Student: The target is the CheW-like domain of Cereibacter sphaeroides chemotaxis protein CheA: VLDGMVVDVGGQTMVVPVSAIVETLRPRPADIHVLGSGDQVVAIRGSLVPIVDCGSIFGFRAPVRSYEESVLLLVETARQKLCALVVDTIHDQRQVVIKGLENGYGRIPGVAAATILGDGRIALIIAPEEAVDIGTS

The starting nanobody, numbered sequentially like the target, is: QLQLVESGGGLVQPGGSLRLSCEASGFTFSLLLMGWYRQAPGKQRELVAFISIGGGTQYADSVKGRFTISRDNAKNTVYLQMNSLRPEDTAIYYCAALGGVGGELGWYWGKGTPVTVSS

A model of the two together, with the target as the first chain:
């Protein structure tokens, strides 16, 4: 059983473990910055936090061009690295019964597990550390 | 019961192309997340390409730009178009489905189709 935030990314239902979420943010354009490297960051309480677009890293949609209609989930990895994950919408927080994706030959990069929702749809549980690693490499 | 049948594998020269097909039966295809995995001798099975229910795609870095996954829900079929093939693409290619077949969430696998890229 996992306590998770149910979100939508490019038409795919996903779940972000609540234990990894520091806060949710509604971004303002003034807080979004592009570094000399081309990387995008969001300013949060005096810190610059990398932005990772979940739609881009999973290939579920084109990268967003404007964050005004997006939600950012500020996550902290086990190595205490902060990152802002872009999702399209937040549905709700709920406890889900997860099934680990089996051994290495059934693995989807950035995904730790899956669950079946009450309507029969499959939700993919984001592996926060791996998703951040893919998005900041 | 869900059955996945691959076809289209074979021997091809470097730089050549192959198109793999996988026909699914025994479950509502539009509810399956589909993928292609491959396993070379002595190596672990790895993801090649994945396609979500909504049609979004993900590719291994080693094949990006050369391989294209697609699905046709009307034909219950997922495809892998493989272009610019290299000897290192030699492997058994497996069709895979993630779904809740019979109320049990899990991976379902075809038996694989061999692909050999050699001069």
């Amino acid at each position: 059983v996992l306590d998770g935030m149910v979100v939508d990314v490019g038409g795919q239902t996903m779940v972000v473990p609540v234990s990894a979420i520091v806060e949710t943010l509604r971004p303002r354009p003034a807080d979004i910055h592009v570094l000399g490297s081309g990387d995008q960051v969001v300013a949060i309480r005096g810190s610059l936090v990398p932005i990772v677009d979940c739609g881009s890293i999973f290939g579920f949609r084109a990268p967003v061009r404007s964050y005004e209609e997006s939600v950012l989930l500020l996550v902290e990895t086990a190595r205490q690295k902060l990152c802002a994950l872009v999702v399209d919408t937040i549905h709700d927080q709920r406890q889900v019964v997860i099934k680990g994706l089996e051994n290495g030959y059934g693995r989807i990069p950035g995904v730790a597990a899956a669950t079946i929702l009450g309507d029969g749809r499959i939700a993919l549980i984001i592996a926060p550390e791996e998703a951040v690693d893919i998005g900041t490499s | 019961q869900l059955q996945l049948v691959e076809s289209g594998g074979g021997l091809v020269q470097p730089g050549g192309s192959l198109r793999l097909s996988c026909e699914a039966s025994g479950f509502t295809f539009s509810l399956l997340l589909m993928g292609w995995y491959r396993q070379a001798p002595g190596k672990q099975r790895e993801l090649v390409a994945f396609i979500s229910i909504g049609g979004g795609t993900q590719y291994a870095d080693s094949v990006k730009g050369r391989f294209t996954i697609s699905r046709d829900n009307a034909k219950n079929t997922v495809y892998l178009q493989m272009n610019s093939l290299r000897p290192e693409d030699t492997a058994i290619y497996y069709c895979a489905a993630l779904g809740g077949v019979g109320g049990e969430l899990g991976w379902y696998w075809g038996k694989g189709t061999p692909v050999t890229v050699s001069s």

Tutor: Every structure and effect on binding here is a computed best guess, not a measurement.

Student: Do the binder substitutions F to M at position 50 and T to N at position 57 strengthen or weaken the complex?

Tutor: Neither, by prediction, so the starting design remains our template, the best so far. M50 keeps target I108 and adds F60, while N57 preserves the backbone hydrogen bond to target G59, which needs no particular side chain.

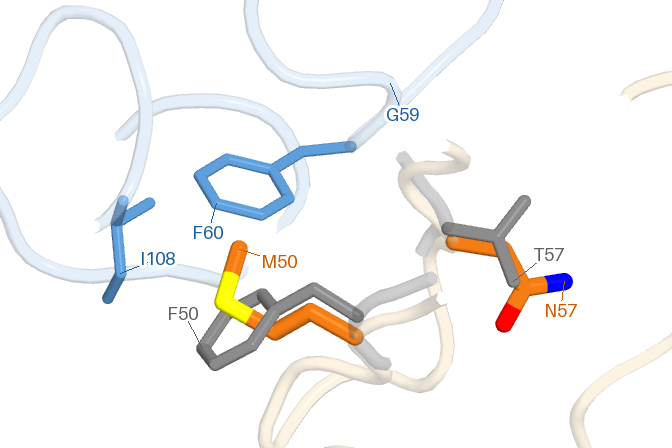
Substitutions to M50 and N57 near target G59, F60 and I108, with old side chains gray, new ones orange and target residues blue. Here and below, any dashes link polar atoms that lie close in one sampled model; only those that persist from model to model count as bonds in the text.

Student: Do L to M at position 98 and W to S at position 107 strengthen binding?

Tutor: No, predicted binding gets far weaker, with no reliable pose. L98 lay against target L101, and W107 against target G106 and I108. Small, polar serine may leave that surface uncovered.

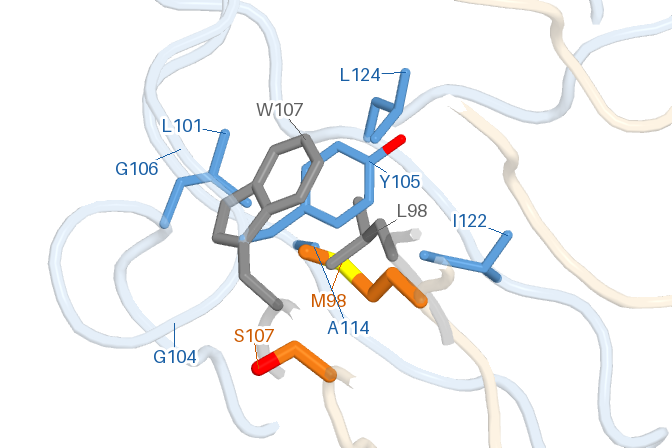
Substitutions to M98 and S107 near target L101, Y105 and G106.

Student: Would S to I at position 52 and W to F at position 107 hurt the binder's grip?

Tutor: No, the predicted grip improves, and this becomes the template. In CDR2, I52 adds target Q12 to serine's contact with target F60. F107 still meets target G106 but gives up tryptophan's hydrogen bond and contact with target I108. Isoleucine's larger nonpolar surface may outweigh those losses.

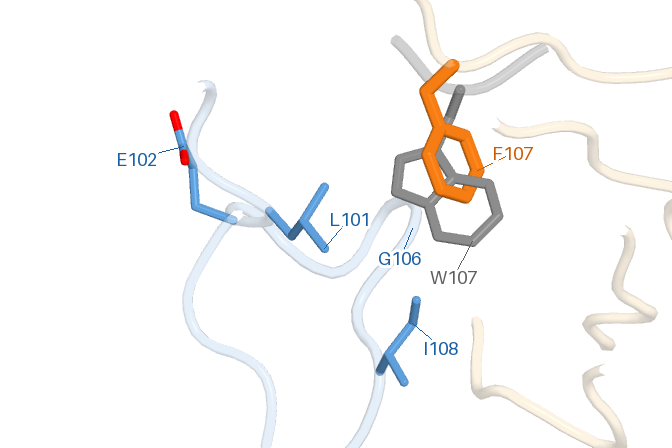
W to F at position 107, near target G106 and I108.

Student: Do S to D at position 30, I to T at position 53 and T to A at position 57 strengthen or weaken the complex?

Tutor: They strengthen it in the model, giving a new template. Positions 30 and 53 make no steady contact before or after, and A57 keeps the bond to target G59. Binder Q58 gains a hydrogen bond to target P109's backbone, so the benefit may be indirect.

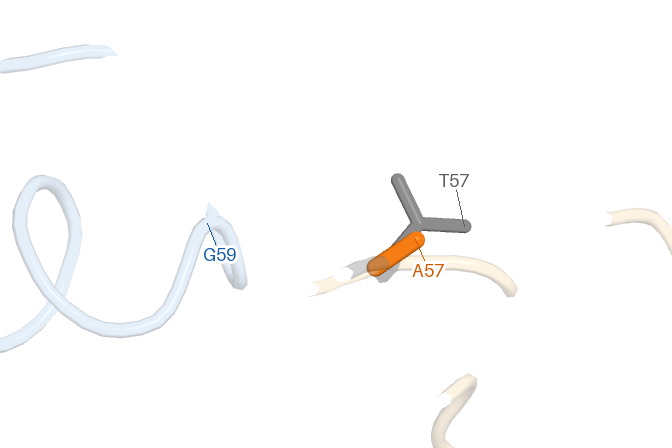
T to A at position 57, beside target G59.

Student: Do I to T at position 52 and F to W at position 107 strengthen binding?

Tutor: No, predicted binding weakens. T52 retains target Q12 and F60, and W107 touches more of the target than phenylalanine does, so the contacts don't explain the decline.

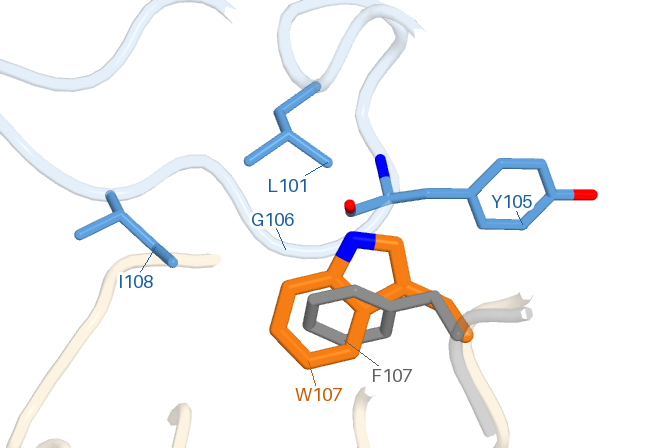
F to W at position 107, near target L101, Y105, G106 and I108.

Student: Would G to D at position 99 and G to M at position 103 hurt the grip?

Tutor: Yes, severely, the model suggests. In CDR3, D99 still only grazes target I122, while M103 settles against target I116. However, binder L33 loses target L124, and binder Y37 its hydrogen bond to target R107. The loop may need glycine's flexibility.

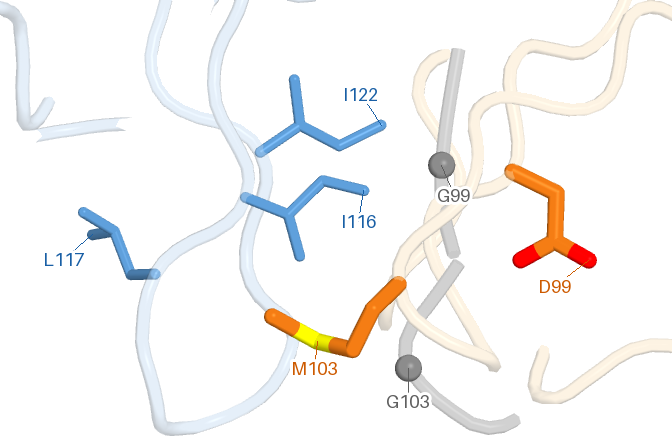
Substitutions to D99 and M103 near target I116 and I122.

Student: Do G to L at position 100, G to I at position 103 and F to W at position 107 strengthen or weaken the complex?

Tutor: They greatly weaken the modelled complex. L100 presses closer on target I116 and I122, I103 only brushes target I116, and W107 adds hydrogen bonds. But the binder shifts, and its L32 replaces L33 against target I122 and L124.

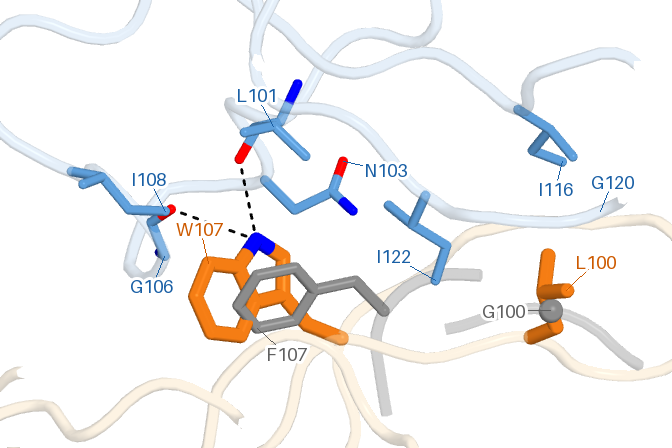
Substitutions to L100 and W107 near target G106, I116 and I122.

Student: Do L to P at position 33, G to D at position 100 and G to E at position 102 strengthen binding?

Tutor: No, expected binding falls sharply. In CDR1, P33 loses leucine's hold on target Q12, I122 and L124, probably a costly loss of hydrophobic packing. D100 meets target I116, while E102 finds no lasting partner.

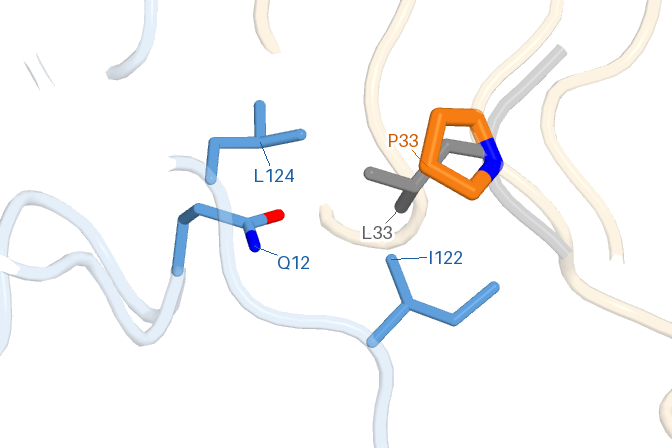
L to P at position 33, near target Q12, I122 and L124.

Student: Would L to H at position 31 and I to V at position 52 hurt the grip?

Tutor: No, predicted binding holds steady, and the template stays. H31 trades packing against target G120 for glancing contacts. V52, branched and nonpolar like isoleucine, keeps target Q12 and F60.

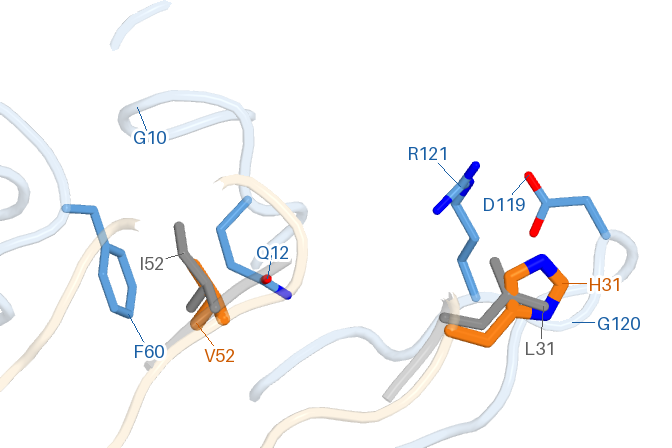
Substitutions to H31 and V52 near target Q12, F60 and G120.

Student: Do Q to W at position 58 and L to V at position 98 strengthen or weaken the complex?

Tutor: They are predicted to weaken it greatly. W58 rests on target F58 and P109 without glutamine's hydrogen bond, and V98 leaves target A114 and I122 for Y105. The binder moves, perhaps to accommodate the altered sizes.

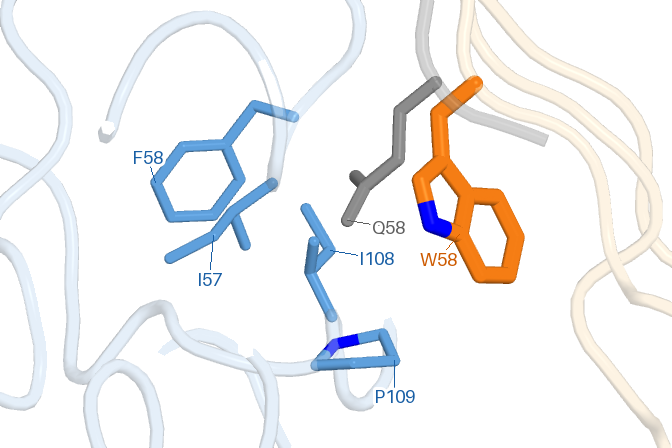
Q to W at position 58, near target F58 and P109.

Student: Do L to W at position 31 and I to L at position 52 strengthen binding?

Tutor: No, computed binding is much weaker. W31 loses target G120. L52 additionally reaches target L124, while binder L33 loses both that residue and target I122, possibly a poor exchange.

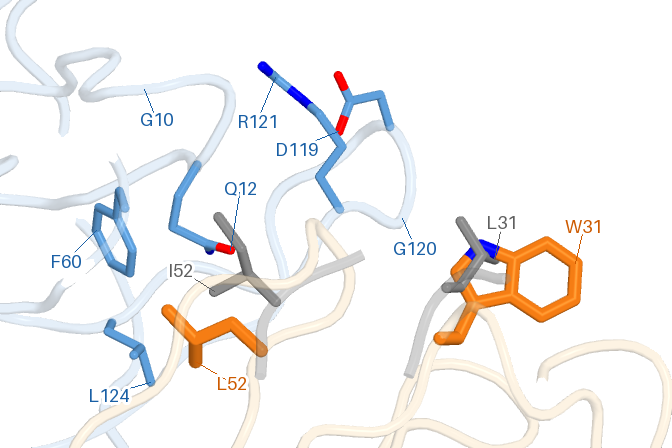
Substitutions to W31 and L52 near target F60, G120 and L124.

Student: Would L to P at position 33, Q to M at position 58 and G to A at position 99 hurt the grip?

Tutor: Yes, predicted binding weakens. P33 keeps target I122 but loses Q12 and L124, a plausible cause. M58 swaps the hydrogen bond to target P109 for packing, and A99 still just skims target I122.

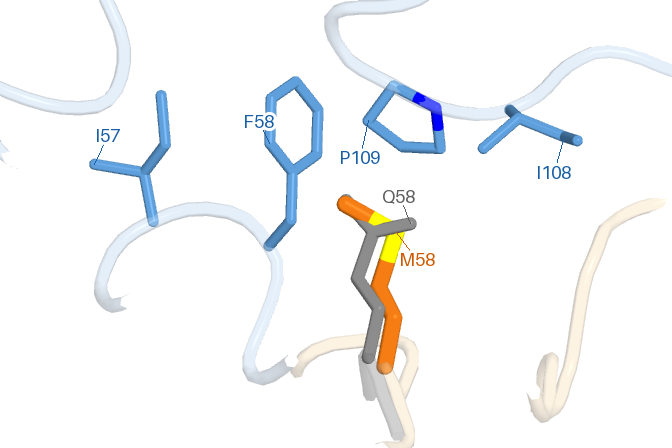
Q to M at position 58, near target F58 and P109.

Student: Do I to L at position 52 and L to V at position 105 strengthen or weaken the complex?

Tutor: They weaken it in the model. Both keep their packing partners, but V105 loses backbone hydrogen bonds to target K99 and Y105, and CDR2 loses its bonds to target G59 and P109. Side-chain shape may help position these bonds.

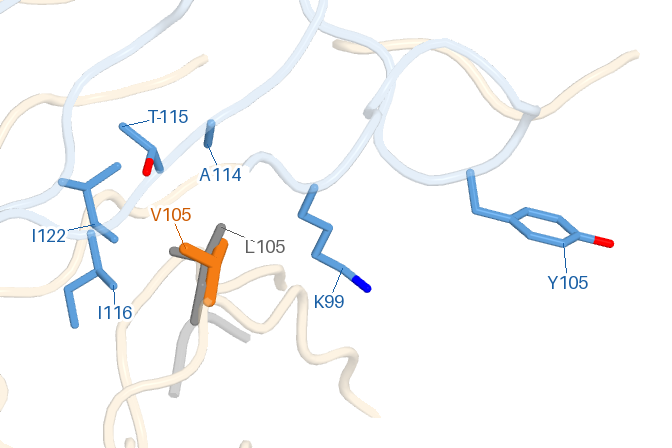
L to V at position 105, near target K99, Y105 and I116.

Student: Do G to S at position 56 and G to Q at position 103 strengthen binding?

Tutor: No, predicted binding drops steeply. S56 gains backbone hydrogen bonds to target F58 and G59, while Q103 only grazes the target. The binder repositions, pulling its L33 off target I122 and L124, which may cost more than the bonds repay.

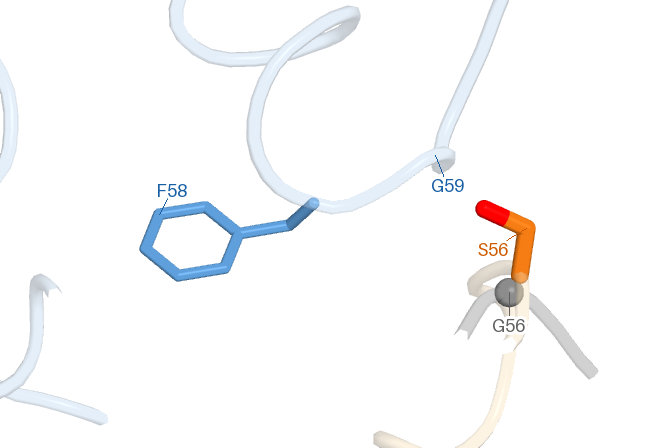
G to S at position 56 near target F58 and G59, with the old binder overlaid on the new pose.

Student: Would A to T at position 57 and Q to L at position 58 hurt the grip?

Tutor: No, binding is expected to hold, leaving the template unchanged. T57 keeps the bond to target G59. L58 stays against target F58 without bonding to P109, suggesting that bond is dispensable.

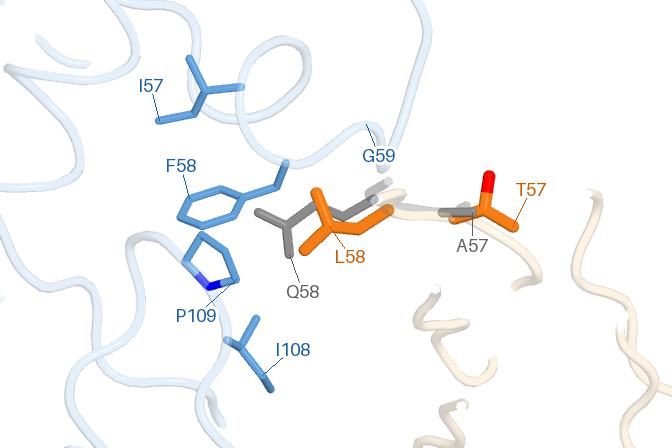
Substitutions to T57 and L58 near target F58, G59 and P109.

Student: Do L to T at position 33 and I to N at position 52 strengthen or weaken the complex?

Tutor: They weaken it drastically in the prediction, which finds no dependable placement. Both new side chains are polar, and probably suit the greasy target F60, I122 and L124 less than their predecessors do.

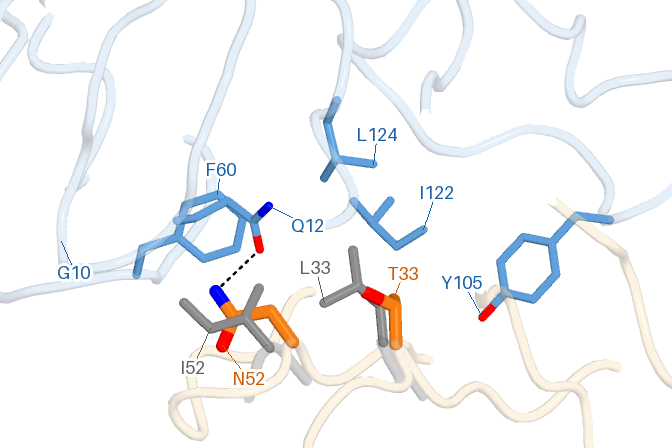
Substitutions to T33 and N52 near target F60, I122 and L124.

Student: Do Q to R at position 58 and L to W at position 105 strengthen binding?

Tutor: No, modelled binding is far weaker. R58 moves from target F58 and P109 to I57. W105 keeps leucine's packing partners but loses the bond to target Y105. The added bulk may drive the accompanying shift, which takes binder L33 off target I122 and L124.

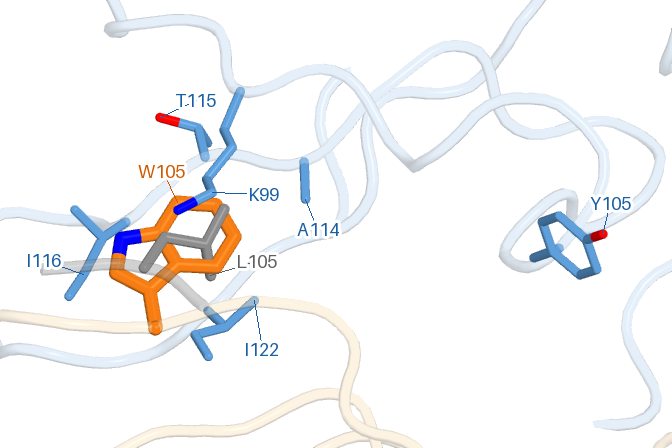
L to W at position 105, near target Y105, I116 and I122.

Student: Would I to V at position 52, L to W at position 98 and F to M at position 107 hurt the grip?

Tutor: Yes, predicted binding suffers badly. W98 abandons target A114 and I122 for G106 and I108, and M107 loses target Y105. V52 keeps its contacts and is tolerated in an earlier round, so the CDR3 pair is the likelier cause.

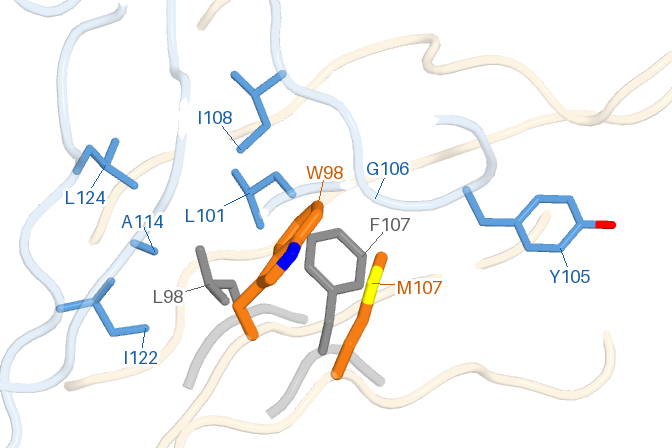
Substitutions to W98 and M107 near target Y105, G106 and I108.

Student: Do Q to M at position 58 and E to D at position 104 strengthen or weaken the complex?

Tutor: They are predicted to strengthen it, making this the template. M58 keeps target F58 and packs against P109 instead of bonding to it; a flexible nonpolar chain plausibly suits those rings. Position 104 has no steady contact either way, though its contribution can't be separated.

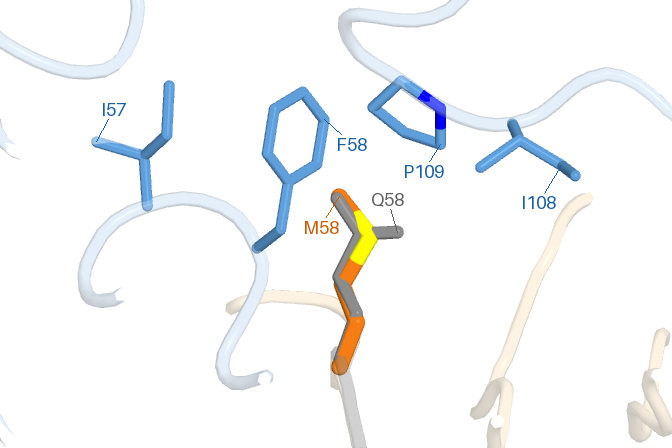
Q to M at position 58, near target F58 and P109.

Student: Which design is best overall?

Tutor: That one, with far better predicted binding than the start. It carries D30, I52, T53, A57, M58, D104 and F107: QLQLVESGGGLVQPGGSLRLSCEASGFTFDLLLMGWYRQAPGKQRELVAFIITGGGAMYADSVKGRFTISRDNAKNTVYLQMNSLRPEDTAIYYCAALGGVGGDLGFYWGKGTPVTVSS

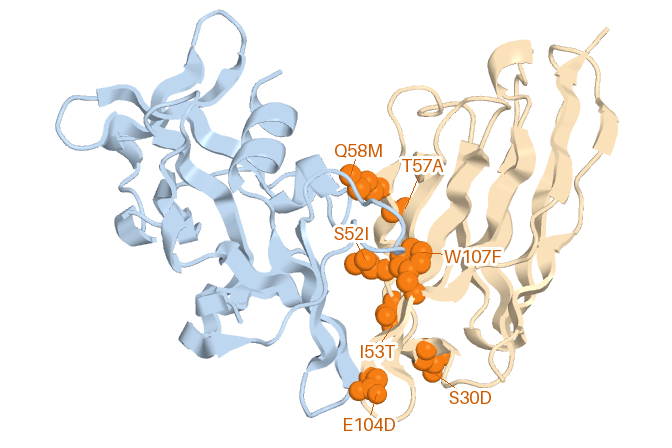
The final complex, target pale blue and binder pale orange, with side chains changed from the start as orange spheres.

Student: What does this target want from a binder?

Tutor: The predictions favor moderately sized hydrophobic side chains: L33 against target I122 and L124, isoleucine or valine at 52 against target Q12 and F60, and M58 against target F58 and P109. In CDR3, they favor L98 and L105 around target Y105 and I122, with F107 over target Y105 and G106. Binder Y37 hydrogen bonds to the target backbone, as does position 57, where several side chains serve.

They disfavor proline at 33, polar residues at 33 and 52, leucine at 52, tryptophan at 58, 98 or 105, and replacing glycines 56, 99, 100 or 103. Those substitutions all come in combinations, so each warning is an inference.